# Shaping a small helical binder for a DUF3310 protein

An arginine stands on one helix of this DUF3310 domain-containing protein, next to a pair of tryptophans. Our 68-residue minibinder lays its helices across them and the surrounding surface. Every complex here is a model, and every binding outcome is a prediction drawn from it.

The target: MTQYTYHLGTPEMFAGMSECVTHLFRSKLSSDVWGFNWAELWRQSLSDDWELIAQRERVTGINDDRLLASLNEFPLVSEKYPRHDNINHPLRYTKGDIECIDAIKAATVGKTGIEAVCVANVVKYLWRYEEKNGLEDVKKARWYLERLINELSEGE

The starting binder: SNMTAFEQLMERKKKAMKKVIKLMEERAAAKGGGLSAEDNITLDIFLNLIGESKDPERILKAIEKKLN

Swaps are always in the binder. Each trial is compared with the reference, the best design so far, which changes only when a variant outperforms it.

## Around the central helix and its loops

What do Glu38→His/Leu67→Tyr do? The glutamate rests on target Tyr81, the leucine on target Leu76. Predicted binding holds level. His38 only grazes the target, while Tyr67 keeps the Leu76 contact, suggesting room for a ring there.

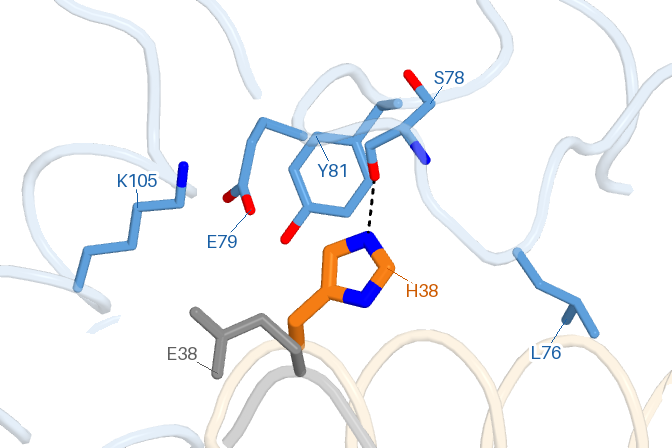
Glu38→His near target Leu76, Ser78 and Tyr81, with the old side chain gray, the new one orange and target residues blue. Here and below, any dashes link polar atoms that lie close in one sampled model; the discussion ignores those that don't recur across predictions.

How about Lys13→Arg/Leu35→Ile/Asp44→Asn? Lys13 lies on target Trp38, Leu35 skims target Thr112 and Gly113, and Asp44 forms a salt bridge with target Arg43. The models show no real difference. Asn44 hydrogen-bonds to that arginine and Arg13 pairs with target Glu57, so one salt bridge may replace another.

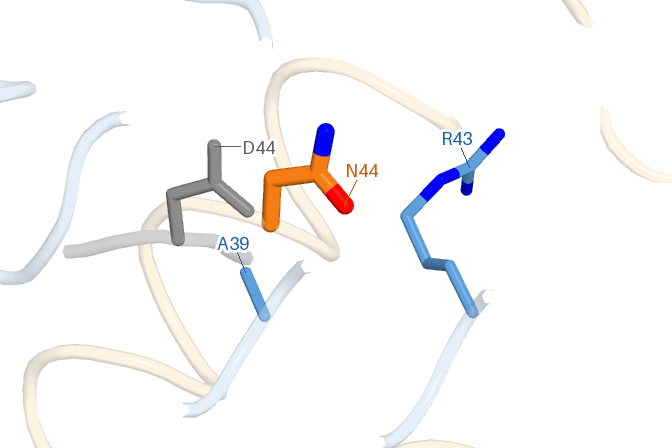
Asp44→Asn beside target Ala39 and Arg43.

Do Lys18→Phe/Leu43→Gln/Lys54→Arg matter? On the target, Lys18 touches Trp42, Leu43 brushes Arg43, and Lys54's backbone bonds to Asp64. In silico, it is a tie. Phe18 and Arg54 preserve those contacts, and Gln43 adds a hydrogen bond to the arginine without evident benefit.

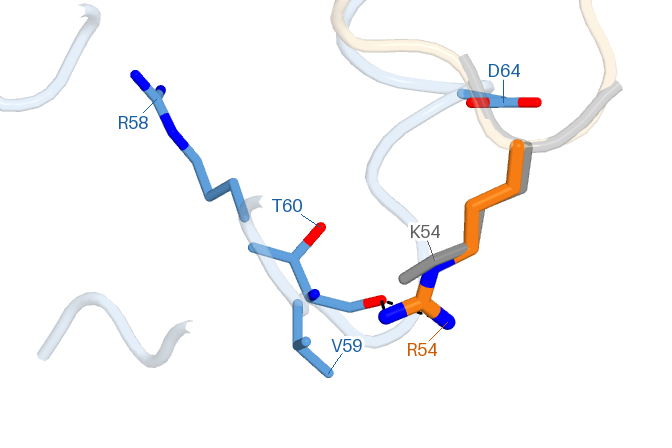
Lys54→Arg near target Arg58, Thr60 and Asp64.

What happens with Leu43→Phe/Asp55→Phe? Leu43 is at the edge of target Arg43, and Asp55 bonds through its backbone to target Asp64, despite their like charges. The variant is predicted to bind worse. It finds no reliable placement, so neither ring can be singled out.

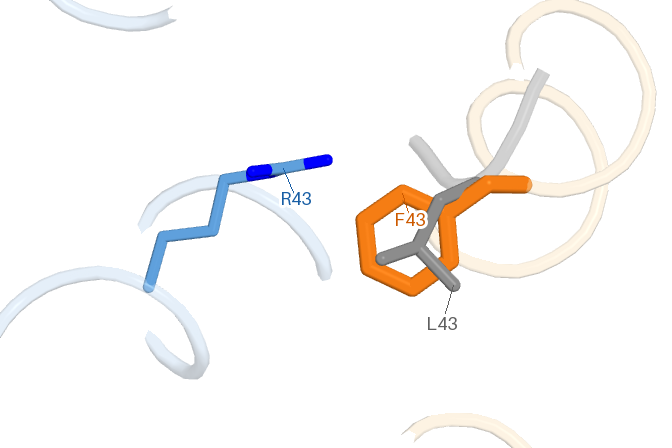
Leu43→Phe by target Arg43, overlaid on the reference pose.

Where do Leu35→Met/Asn48→Phe/Lys66→His lead? Leu35 is peripheral, but Asn48 hydrogen-bonds to the target backbone at Trp38 and Ala39, and Lys66 does so at Leu71 and Phe74. This set underperforms in silico. The pose is uncertain, though phenylalanine's side chain clearly cannot reproduce asparagine's bonds.

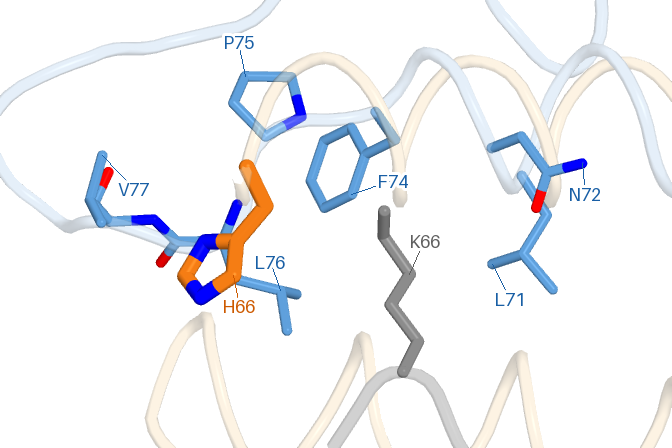
Lys66→His near target Leu71, Phe74 and Leu76, overlaid on the reference pose.

Does Thr42→Leu change anything where threonine sits against target Phe74? It is expected neither to help nor to hurt. The leucine hardly reaches the ring, so its extra hydrophobic surface probably goes unused.

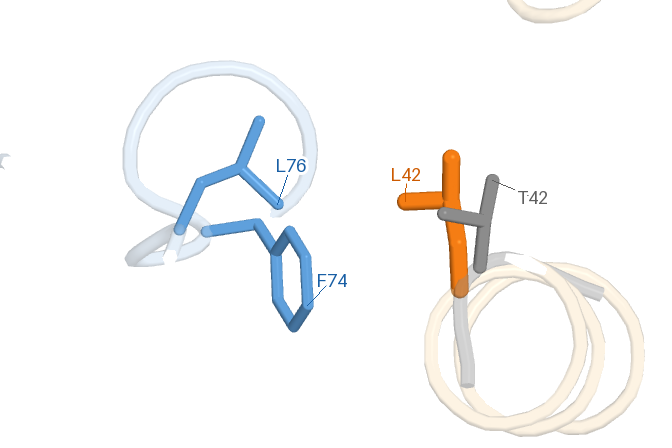
Thr42→Leu beside target Phe74 and Leu76.

And Ile45→Thr/Ser53→Ala? Ile45 also leans on target Phe74, while Ser53 hydrogen-bonds to target Asp64. The pair outperforms in silico and becomes the reference. Thr45 still meets the ring, and Ala53 gives up the bond. The contacts do not explain the gain, and neither swap is tested alone.

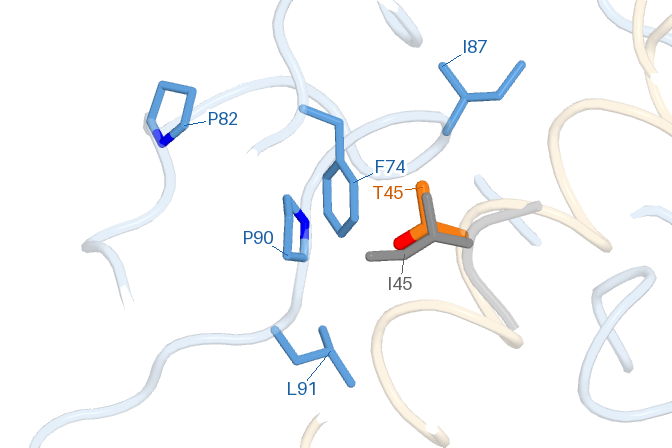
Ile45→Thr beside target Phe74.

What of the charge reversal Arg58→Asp? The binder's arginine pairs with target Asp65 and lies against target Leu68. The swap is predicted to improve binding and is carried forward. Asp58 makes little contact, but binder Lys54 gains a hydrogen bond to target Gly61's backbone. The benefit may be indirect, through a resettled loop.

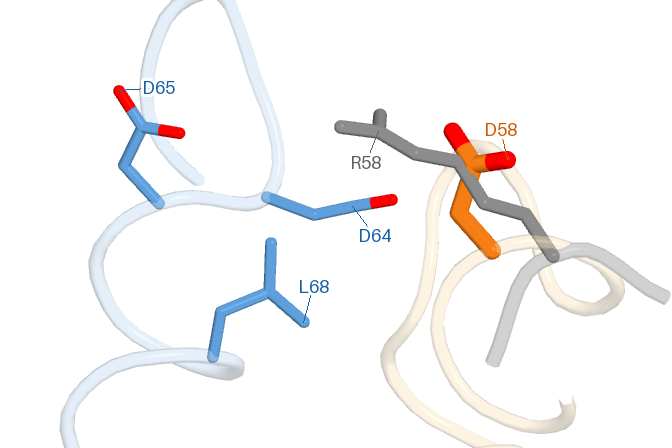
Arg58→Asp near target Asp64, Asp65 and Leu68.

## The tryptophans, the strands and the linker

How do Met17→Val/Asn48→Leu fare? Met17 spans target Trp38 and Trp42, and Asn48 grips the target backbone at Trp38 and Ala39. Predicted binding is far worse. Val17 reaches both tryptophans, but Leu48 only packs on target Ala39, and the binder shifts. The missing hydrogen bonds are the likelier cause, since leucine has no polar group to supply them.

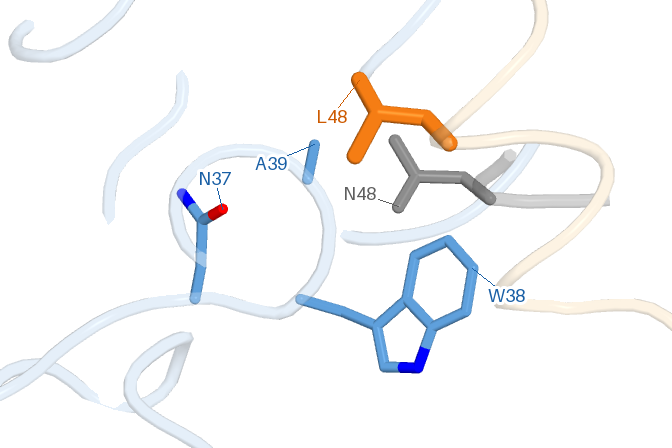
Asn48→Leu against target Asn37, Trp38 and Ala39.

What follows from Phe6→Leu/Leu35→Gln/Asn40→Ser? Phe6 rests on target His7, Leu35 makes glancing contact, and Asn40 bonds to target Arg43 while touching target Val117. The trio underperforms badly in silico, with no dependable pose. Serine may be too short for asparagine's role, but the blame cannot be divided.

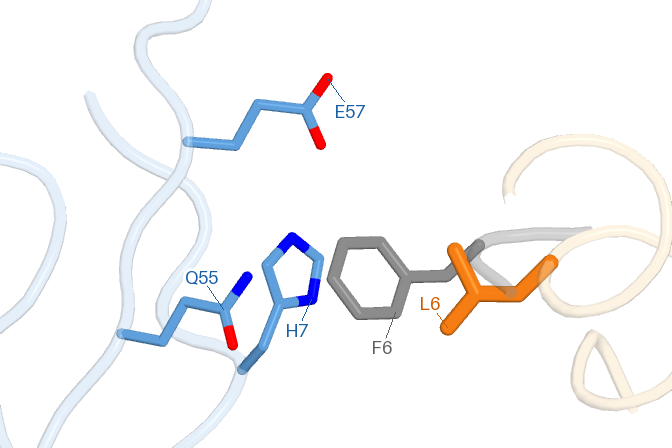
Phe6→Leu near target His7, Gln55 and Glu57, overlaid on the reference pose.

Then what about Phe6→Met/Leu9→Arg/Leu35→Phe? Phe6 covers target His7, Leu9 grazes target Glu57, and Leu35 skims a target loop. Together they are expected to hurt. Met6 keeps its partner, Arg9 forms a salt bridge with Glu57, and Phe35 remains marginal. Perhaps the histidine prefers a flat aromatic neighbor, though no variant isolates that.

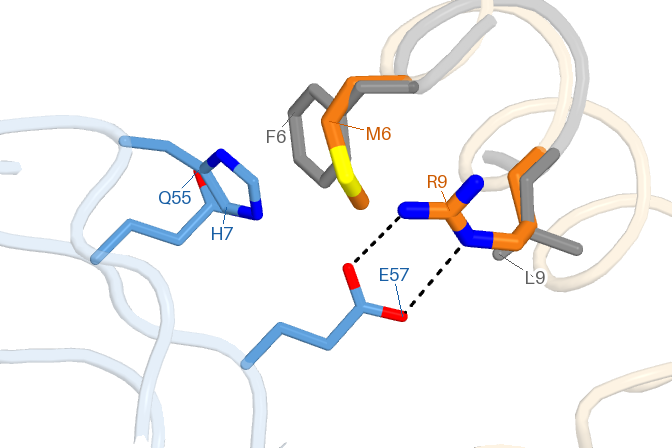
Phe6→Met/Leu9→Arg near target His7, Gln55 and Glu57.

What does Lys13→Asn do on its own? In the current reference, this lysine forms a salt bridge with target Glu57. The variant is predicted to bind much worse. Asn13 loses the bridge and scarcely reaches target Trp38. Since the earlier arginine variant held level, length and positive charge probably matter here.

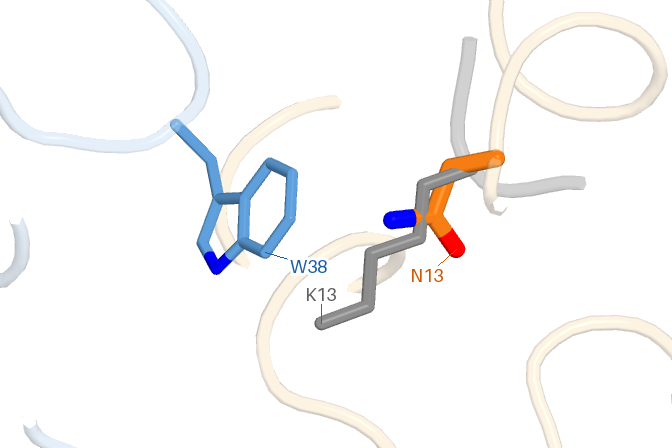
Lys13→Asn near target Trp38, with the old binder overlaid on the new pose.

Does Gly33→Leu register, at a linker position with no lasting target contact? The prediction is essentially unchanged. Leucine also stays clear of the target, which presumably explains the indifference.

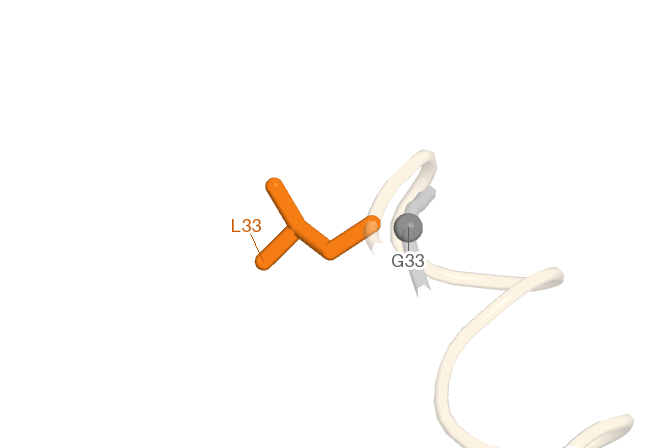
Gly33→Leu, with no target residue near enough to draw.

How does Met10→Gln play out where methionine lies on target Trp38? It is expected to help, and the reference takes it up. Gln10 keeps the tryptophan contact and adds a hydrogen bond to target Gln55. Similar in length to methionine but polar at the tip, it seems suited to this junction of aromatic and polar surface.

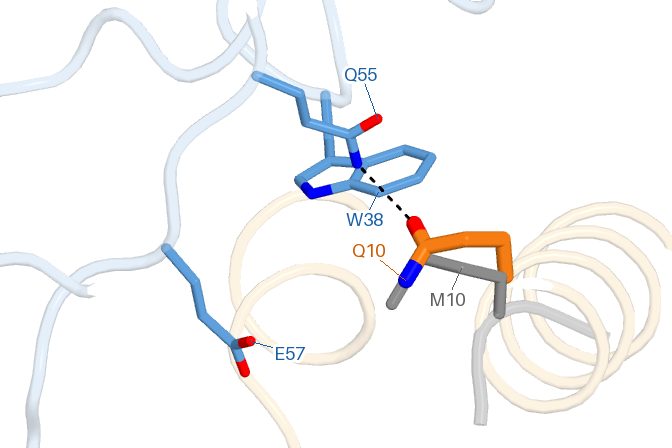
Met10→Gln among target Trp38, Gln55 and Glu57.

## Across the helical face and the acidic loop

What comes of Met17→Val/Ile41→Phe/Lys66→Met? On the target, Met17 touches Trp38, Ile41 touches Ile101, and Lys66 bonds to the backbone of Leu71 and Phe74. The combination underperforms heavily in silico. Val17 lies on target Trp42, Phe41 finds no stable partner, and Met66 keeps some packing but lacks the amine for those bonds. Binder Glu38 also loses a salt bridge to target Lys105. Any of these could contribute.

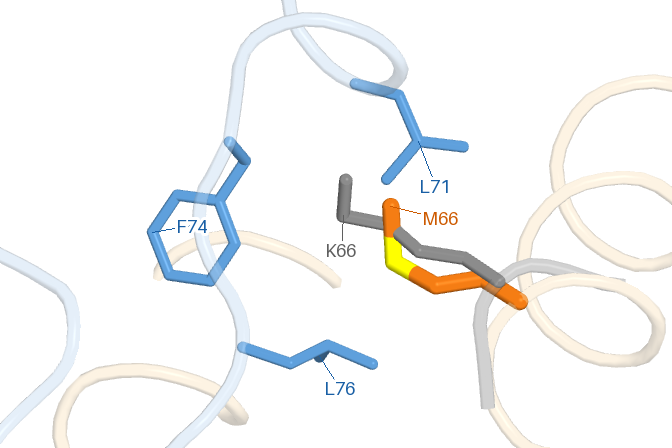
Lys66→Met near target Leu71, Phe74 and Leu76, with the old binder overlaid on the new pose.

What about Met17→Ala/Gly34→Pro/Asn40→Glu? Met17 sits on target Trp38, Gly34 brushes target Thr112 and Gly113, and Asn40 hydrogen-bonds to target Arg43. This design is predicted to bind better, and all three swaps enter the reference. Glu40 forms a salt bridge with the arginine, against which binder Leu43 and Leu47 now pack. Ala17 meets target Trp42, and Pro34 stays off the target. The charge pairing is a plausible cause, though the credit is shared.

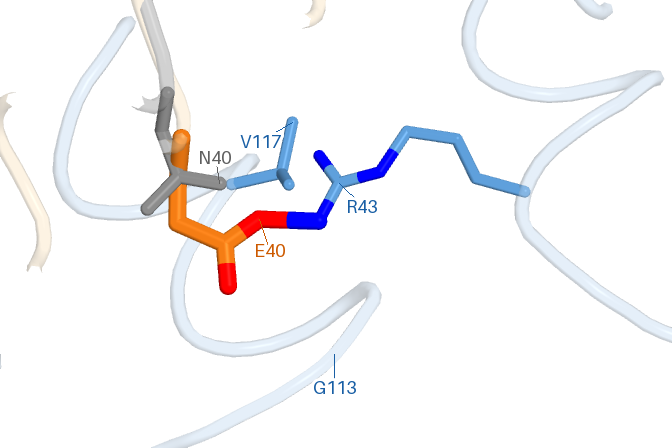
Asn40→Glu near target Arg43, Gly113 and Val117.

How does Leu43→Phe behave alone, now that the leucine packs against target Arg43? It is expected to hurt greatly. The ring makes no consistent contact, and binder Ala37 and Glu40 lose their packing on target Thr108 and Val117. With glutamine tolerated earlier, the trouble is probably the ring's rigid bulk.

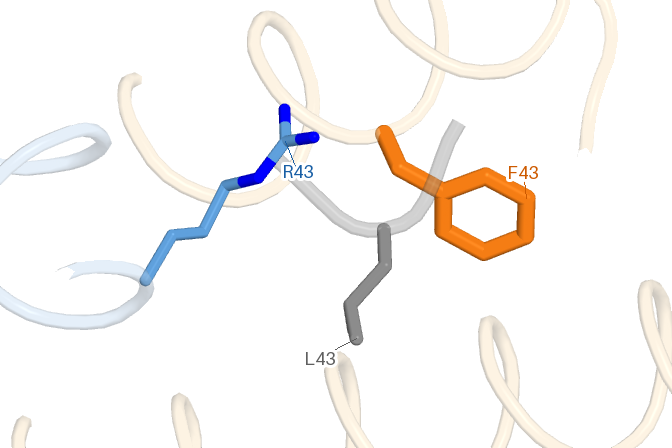
Leu43→Phe beside target Arg43.

What do Lys13→Val/Leu43→Met/Phe46→Gln bring? The original residues lie on target Trp42, Arg43 and Leu71, respectively. Computed binding is far worse, and no trustworthy pose emerges. Shortening position 13 echoes the asparagine result, but removing an aromatic ring from the leucine patch could also matter.

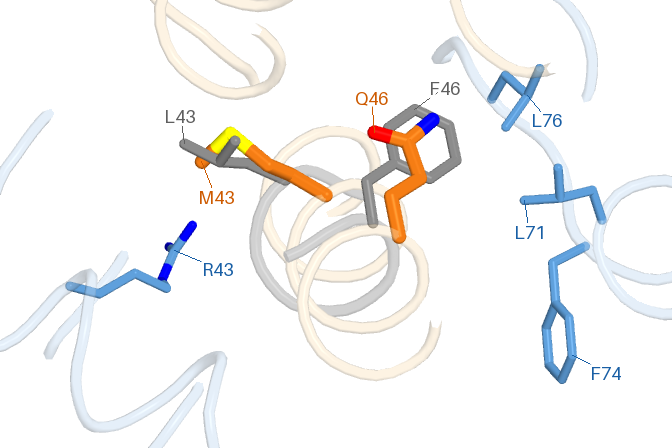
Phe46→Gln/Leu43→Met near target Arg43, Leu71 and Phe74, overlaid on the reference pose.

Where do Ala53→Ser/Lys54→Asp leave the loop? Ala53 lightly touches target Asp64 and Leu67, while Lys54 runs along target Ile62 to Asp64 and bonds to Gly61's backbone. The pair underperforms in silico. Ser53 regains its bond to Asp64, but Asp54 loses the lysine's side-chain contacts and sits near target Glu57. Repulsion may contribute, as may undoing the earlier alanine swap.

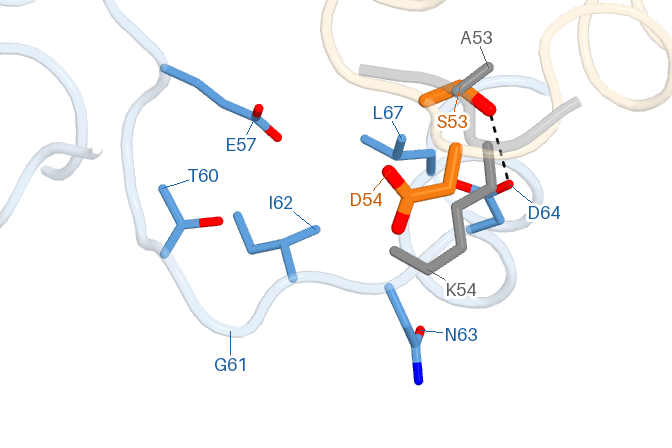
Lys54→Asp/Ala53→Ser near target Glu57, Gly61 and Asp64.

## What this surface asks for

The best design carries Met10→Gln/Met17→Ala/Gly34→Pro/Asn40→Glu/Ile45→Thr/Ser53→Ala/Arg58→Asp. It is predicted to bind far better than the start, with a confidently modeled interface.

Its sequence: SNMTAFEQLQERKKKAAKKVIKLMEERAAAKGGPLSAEDEITLDTFLNLIGEAKDPEDILKAIEKKLN

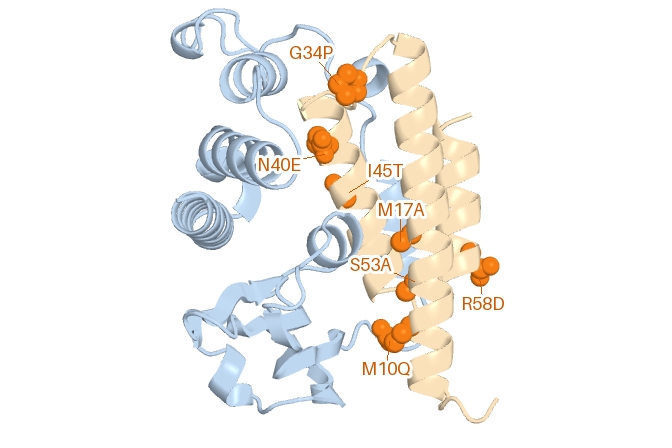
The final complex, with the target pale blue, the binder pale orange and the changed side chains as orange spheres.

The predictions favor surrounding target Arg43 with acids at binder positions 40 and 44 and leucines at 43 and 47, although variants with Asn44 or Gln43 hold level. They also favor polar side chains that reach the target backbone: Asn48 at Trp38 and Ala39, Lys66 at Leu71 and Phe74, and Lys54 at Gly61. That evidence comes from combined swaps.

Single swaps support a long, positive side chain at binder position 13, glutamine at 10 facing target Gln55, and aspartate over arginine at 58. Hydrophobic packing completes the modeled interface, with binder Phe6 on target His7, Ile41 on target Ile104 and Ala120, and Phe46, Leu49, Ile59 and Ile63 on the patch formed by target Leu67, Leu68 and Leu71.

The models argue against phenylalanine at binder position 43, a short residue at 13 and, less directly, an acid at 54 or nonpolar replacements at 48 and 66. Extra hydrophobic bulk at 33 or 42 brings no predicted gain, and an added salt bridge does not guarantee one.